Designing a nanobody against an Alistipes DNA-binding protein

The target is a DNA-binding protein from Alistipes sp. An54, or possibly one domain of it.

Target sequence: MAFDYDYTGNPALLDRRKVAFFASRVVSPTVEEQALHWAEACCATDRIVISGFQSPLEKSVFELLLQARHPVIWALGRALYRRYPPAVEEALAEQRILIFAVRNACRTGWQTA

Starting nanobody, numbered sequentially along the chain: EVQLQASGGGFVQPGGSLRLSCAASGATFNTIGMGWFRQAPGKEREFVSAIGLLVPGSHYYADSVKGRFTISRDNSKNTVYLQMNSLRAEDTATYYCAWKILVSGGPAKRYWGQGTQVTVSS

The predicted pose of the binder on its target:
Amino acid sequence: MAFDYDYTGNPALLDRRKVAFFASRVVSPTVEEQALHWAEACCATDRIVISGFQSPLEKSVFELLLQARHPVIWALGRALYRRYPPAVEEALAEQRILIFAVRNACRTGWQTA
Amino acid sequence: EVQLQASGGGFVQPGGSLRLSCAASGATFNTIGMGWFRQAPGKEREFVSAIGLLVPGSHYYADSVKGRFTISRDNSKNTVYLQMNSLRAEDTATYYCAWKILVSGGPAKRYWGQGTQVTVSS
Repeated sequence: MAFDYDYTGNPALLDRRKVAFFASRVVSPTVEEQALHWAEACCATDRIVISGFQSPLEKSVFELLLQARHPVIWALGRALYRRYPPAVEEALAEQRILIFAVRNACRTGWQTA
Repeated sequence: EVQLQASGGGFVQPGGSLRLSCAASGATFNTIGMGWFRQAPGKEREFVSAIGLLVPGSHYYADSVKGRFTISRDNSKNTVYLQMNSLRAEDTATYYCAWKILVSGGPAKRYWGQGTQVTVSS
């Protein structure tokens, strides 16, 4: 079943090892710390993170991944923006992000290896 | 540019120990991680262990080596170490150190050292 989506960025990232991330709006400080360690481990193991990056913790993970210049896949729950924040525009220019707009996307991960 | 010199490999019996080291030289800046990968003949290179520098106190291990291998570093010598205990035949591989560095104009880049052979056999 194909997604109904528009995209910008680097679609070749879909061919890489991926892991999905999502977190509740409210999490304990311990869970927050564990998620940041998990995100850094993804950088160390060359796993690309895919997420909607919506909740506060998901945004913190996003910021860490952008700081690390680690490739990411951003699944928007809306139409693509005309502009993105400077860090995201940099990632687009450097081909290290794929951004796609999905409608009612299934939240299954693309983890396969 | 960054040059990585790995050493400490060798031949050891099962249950034995080895200590690998990897010294970085040249201009190194904006390092965000350092660690070890390994590759056995006919297999893909796989992650072994790493130290992350973005989240303090972060040491990472592949499940297959947890509890047997310990990664450490000496920042004053730009050196990362891998202490390998309780070695098994399946640990036989060429071990590569790697440093992950932020560079302008692209994704962070991983730089590789020369491999050092670890052979675990009776």

All structures and binding effects here come from computation, not from measurement.

What happens when L54V shortens a leucine in the binder's CDR2? Predicted affinity is far lower than for the starting design, our first baseline. L54 rests against target A68 while its backbone hydrogen-bonds to target E40. With valine, no reliable binding arrangement emerges, so we can only infer that leucine's reach or shape matters.

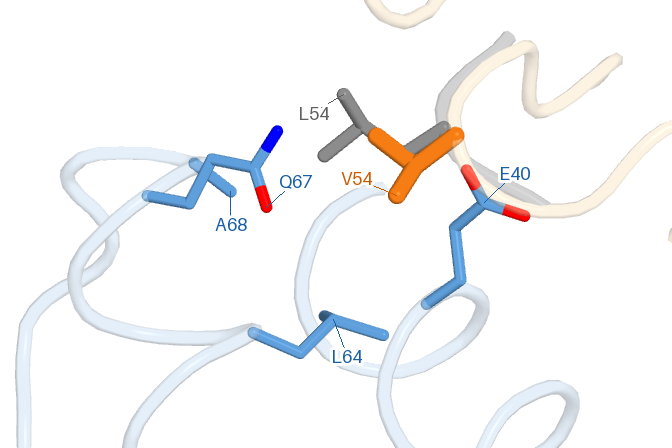
L54V is shown near target E40, L64, Q67 and A68, with the old side chain gray, the new one orange and target residues blue. In every panel, a dashed line is a polar contact in that particular model; the discussion ignores those that don't recur across predictions.

How does P56Y, in the same loop, fare? It is expected to hurt. The proline only grazes target H37, whereas tyrosine lies against target L36, H37 and E40 and bonds to E40 through its backbone. Binder L54 also gains target L64. However, binder L53 loses its bond to E40, and binder V55 stops packing against H37 and E40. The ring seems to win contacts at its neighbors' expense.

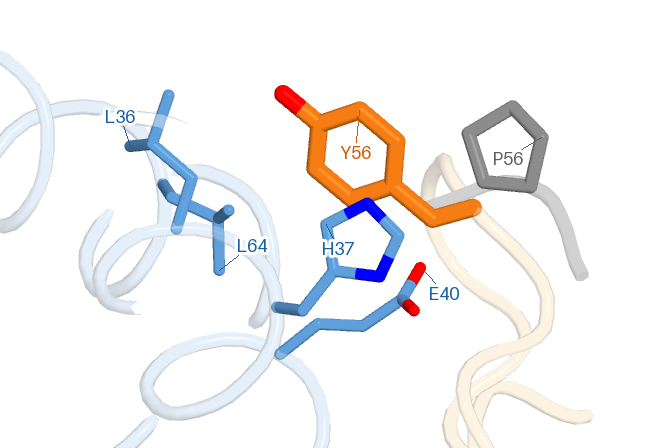
P56Y is shown with target L36, H37, E40 and L64.

What about R110W, an aromatic ring in place of a charge in CDR3? The predicted loss is large. The arginine forms a salt bridge with target D46 and hydrogen-bonds to the target backbone at C43 and A44. Tryptophan cannot pair with an acid that way, which may be why the variant has no dependable modelled pose.

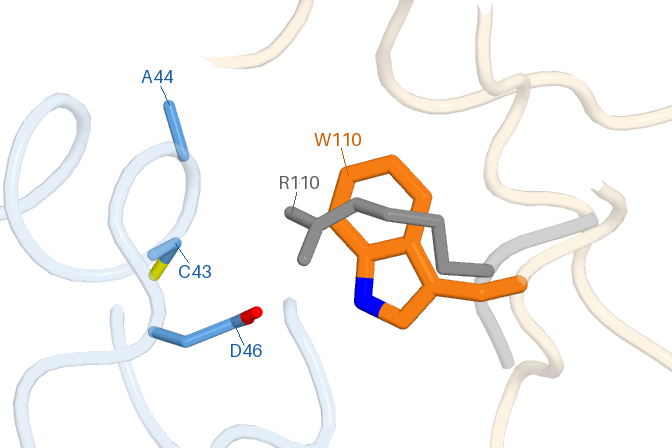
R110W is laid onto the earlier design's pose, beside target C43, A44 and D46.

Suppose L53Q puts a polar side chain into CDR2: what follows? Computed binding drops sharply. L53 bonds to target E40 through its backbone, which glutamine could also do, yet the variant cannot be placed with confidence. That contact does not explain the result; perhaps leucine helps shape the loop.

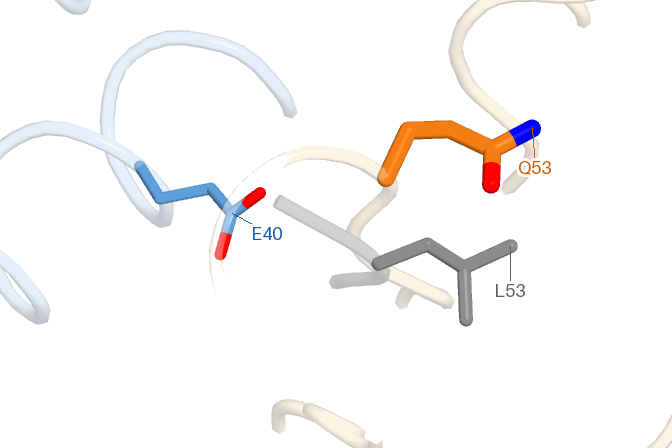
L53Q is shown with target E40.

What does G33L do in CDR1? It brings a large predicted gain and becomes the new baseline. Glycine has no lasting contact with the target, while leucine reaches target C43 and A44. These small, largely nonpolar helix residues suit a hydrocarbon partner, and leucine probably fills vacant space beside them.

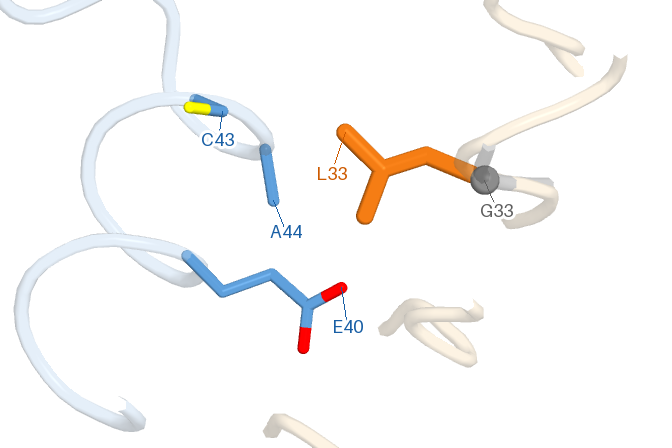
G33L is shown with target E40, C43 and A44.

With L33 in place, how does V55L in CDR2 compare? Predicted affinity is about the same, so the baseline keeps valine. Both residues sit against target L36, H37 and E40 and make a backbone hydrogen bond to E40. Leucine also reaches target L64, but the extra contact brings no evident benefit.

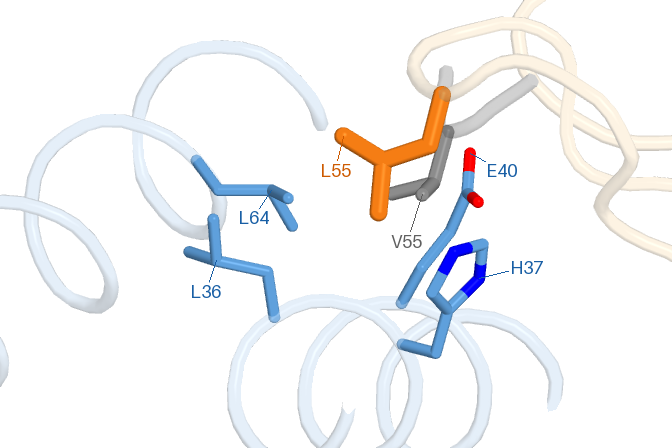
V55L is shown with target L36, H37, E40 and L64.

What if S58Y swaps a small CDR2 hydroxyl residue for a big one? Computed binding goes down. Serine hydrogen-bonds to target H37 and E40, whereas tyrosine merely leans on H37, its hydroxyl presumably too far out to take over. A bond gained between binder K100 and target H70 apparently does not compensate.

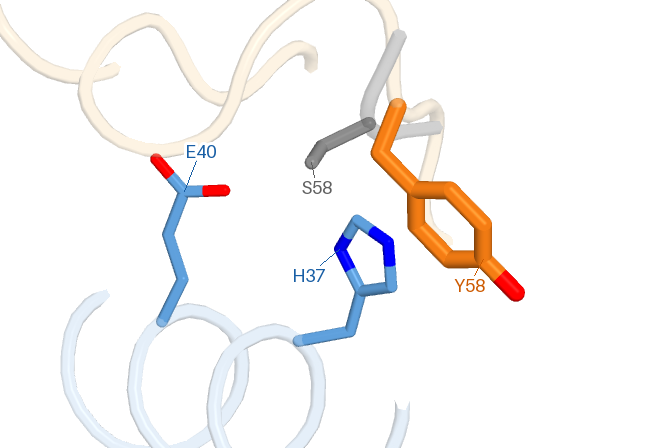
S58Y is shown with target H37 and E40.

How does CDR2 take an acid, as in V55D? This is expected to hurt badly. Valine's contacts with target L36, H37 and E40 vanish, and aspartate finds no steady replacement. Binder L54 shifts from target Q67 and A68 to H37 and E40, and binder S58 loses its bond to H37. Since leucine is tolerated, the site likely favors a nonpolar residue, and E40 may repel another negative charge.

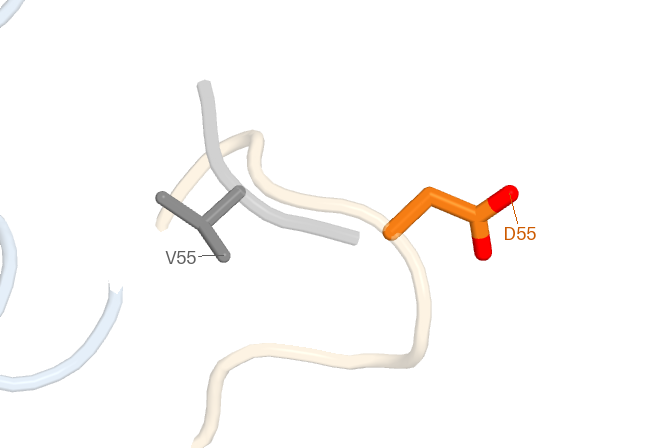
V55D is shown with the old binder laid onto the new pose and no target residue near enough to draw.

What comes of enlarging a CDR3 alanine with A108W? Predicted affinity is much lower. The alanine makes a backbone-to-backbone hydrogen bond with target R69. Tryptophan still bonds to the R69 backbone and adds packing against target R69 and R96, but the pairing of main chains is no longer seen. Its bulk may disturb that close fit.

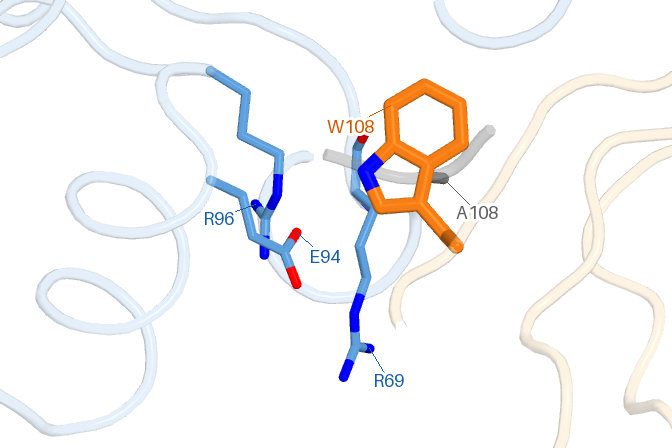
A108W is shown with target R69, E94 and R96, the old binder laid onto the new pose.

And K100R, which exchanges one positive CDR3 residue for another? The result is a large predicted loss. In this baseline, lysine bonds to the backbone of target C43 and forms a salt bridge with target D46. Arginine keeps the C43 bond but trades the salt bridge for a hydrogen bond to target H70. Exactly where the charge sits appears to matter.

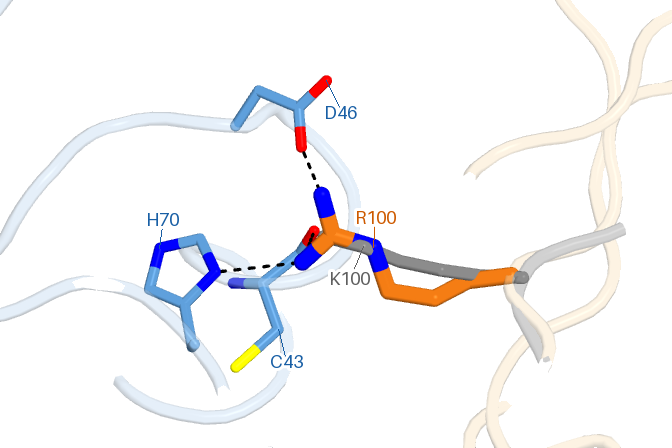
K100R is shown with target C43, D46 and H70.

What is the effect of G105Y, further along CDR3? Computed binding goes up, and Y105 joins L33 in the baseline. Glycine only brushes target R69 and E94. Tyrosine lies against E94 and hydrogen-bonds to the backbone of target A93, while binder G106 gains a backbone bond to E94. A ring with a polar tip can both pack and bond, plausibly anchoring this part of the loop.

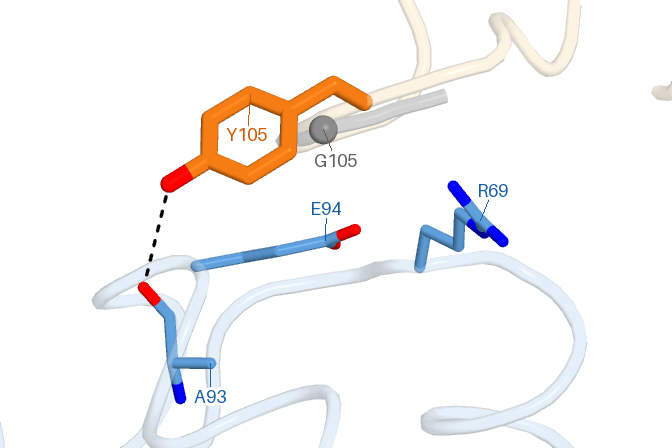
G105Y is shown with target R69, A93 and E94.

Back in CDR2, what does L53P do to the new baseline? Predicted affinity falls steeply. Proline has no backbone NH to donate, and leucine's bond to target E40 gives way to a faint touch. Binder L33 and L54 pick up packing, but framework F47 leaves target A44 and T45, and binder S58 loses its bond to target H37. Because glutamine also hurts, the missing NH is probably only part of the cause.

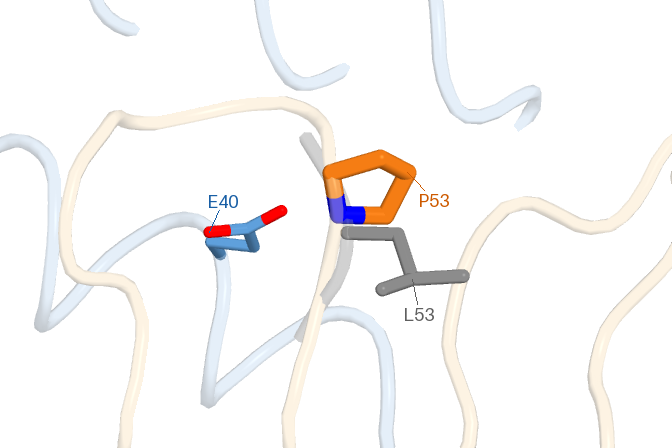
L53P is shown with target E40.

What happens when P107G takes a proline out of CDR3? Computed binding goes far down. Proline rests against target R96, while glycine just skims target R69 and E94. Further away, binder K100 loses its links to target C43 and D46, and binder L102 comes off target A68. This spread suggests that proline's rigidity organizes the loop.

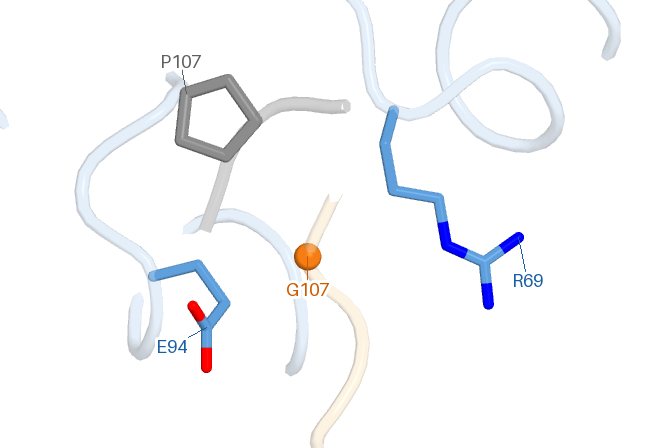
P107G is shown with target R69 and E94, the old binder laid onto the new pose.

How does G106F fare next door? It gives a heavy predicted loss. The glycine's backbone bonds to target E94, and with phenylalanine no convincing complex is found. The loop may need a backbone bend, or a tight clearance, that glycine allows.

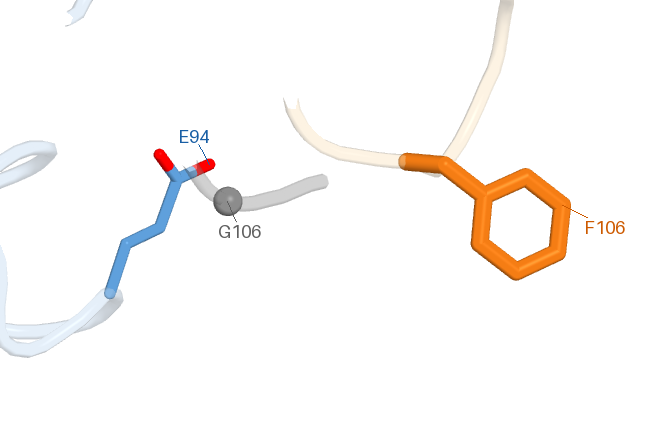
G106F is laid onto the earlier design's pose, beside target E94.

What about R110K, which keeps that CDR3 position positive? It is expected to hurt. Lysine preserves the salt bridge with target D46 but lacks arginine's hydrogen bond to the backbone of target A44. The setback is milder than with tryptophan, suggesting that both the charge and arginine's broad hydrogen-bonding head contribute.

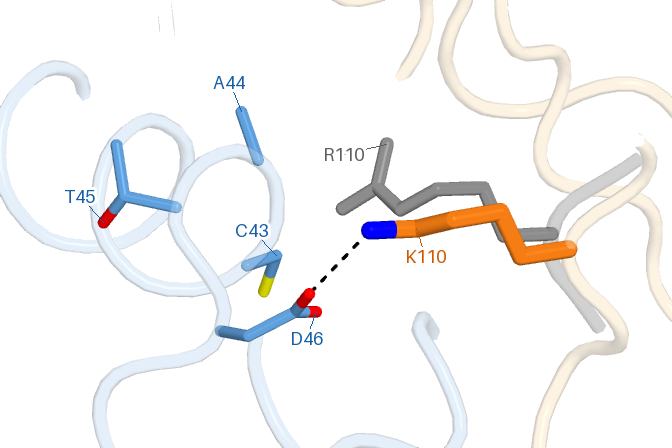
R110K is shown with target C43, A44, T45 and D46.

Where does G106Y, a ring with a hydroxyl, leave the design? Predicted affinity is far lower. Glycine's bond to target E94 disappears, and tyrosine makes no stable contact. Binder P107 and A108 gain packing, but the binder's K100, L102 and Y105 lose their links to target D46, A68 and A93, respectively. As with phenylalanine, a large ring here seems incompatible with the loop's bound shape.

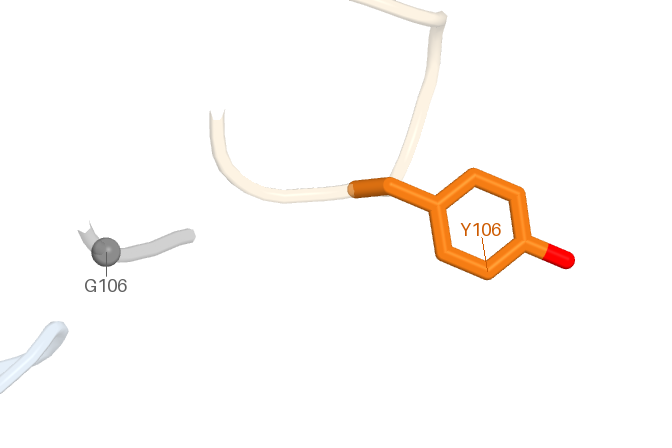
G106Y is shown with the old binder laid onto the new pose and no target residue near enough to draw.

What does I32H do in CDR1? Computed binding goes down sharply. Isoleucine sits against target A68, whereas the histidine variant settles into no trustworthy pose. A polar ring is probably a poorer partner for alanine's methyl group.

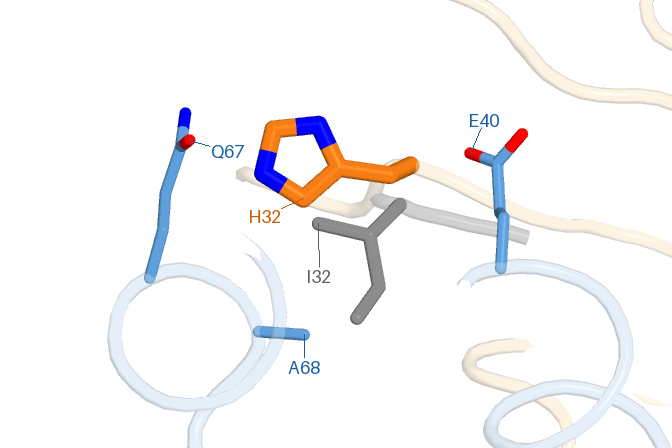
I32H is laid onto the earlier design's pose, beside target E40, Q67 and A68.

The best design overall carries G33L/G105Y. Its predicted affinity is far higher than that of the start, and its interface is modelled with confidence.

Final sequence: EVQLQASGGGFVQPGGSLRLSCAASGATFNTILMGWFRQAPGKEREFVSAIGLLVPGSHYYADSVKGRFTISRDNSKNTVYLQMNSLRAEDTATYYCAWKILVSYGPAKRYWGQGTQVTVSS

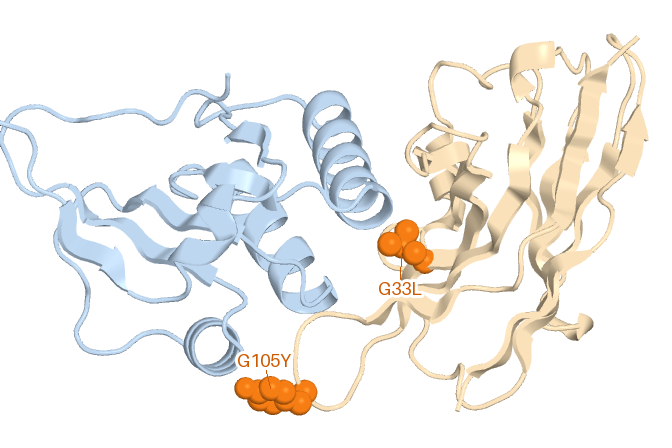
The whole final complex is shown with the target pale blue, the binder pale orange and the G33L/G105Y side chains as orange spheres.

So what does this target want from a binder? Along its helices, the predictions favor nonpolar side chains: binder L33 and F47 around target C43 to T45, binder I32 and L54 against target A68, and valine or leucine at binder position 55 beside target L36. Target E40 is a hub for hydrogen bonds, supplied by the CDR2 backbone, the small hydroxyl residue S58 and the unedited framework Y60.

In CDR3, the predictions favor lysine at 100 and arginine at 110 facing target D46, backbone bonds from binder V103 and A108 to target R69, and tyrosine at 105 reaching target A93 and E94. They disfavor an acid at binder position 55, histidine at 32, large rings at 56, 58, 106, 108 and 110, and the replacements tried for binder L53, L54 and P107. Added bulk is expected to help where it reaches unused target surface while sparing the bonds and loop shapes already in place.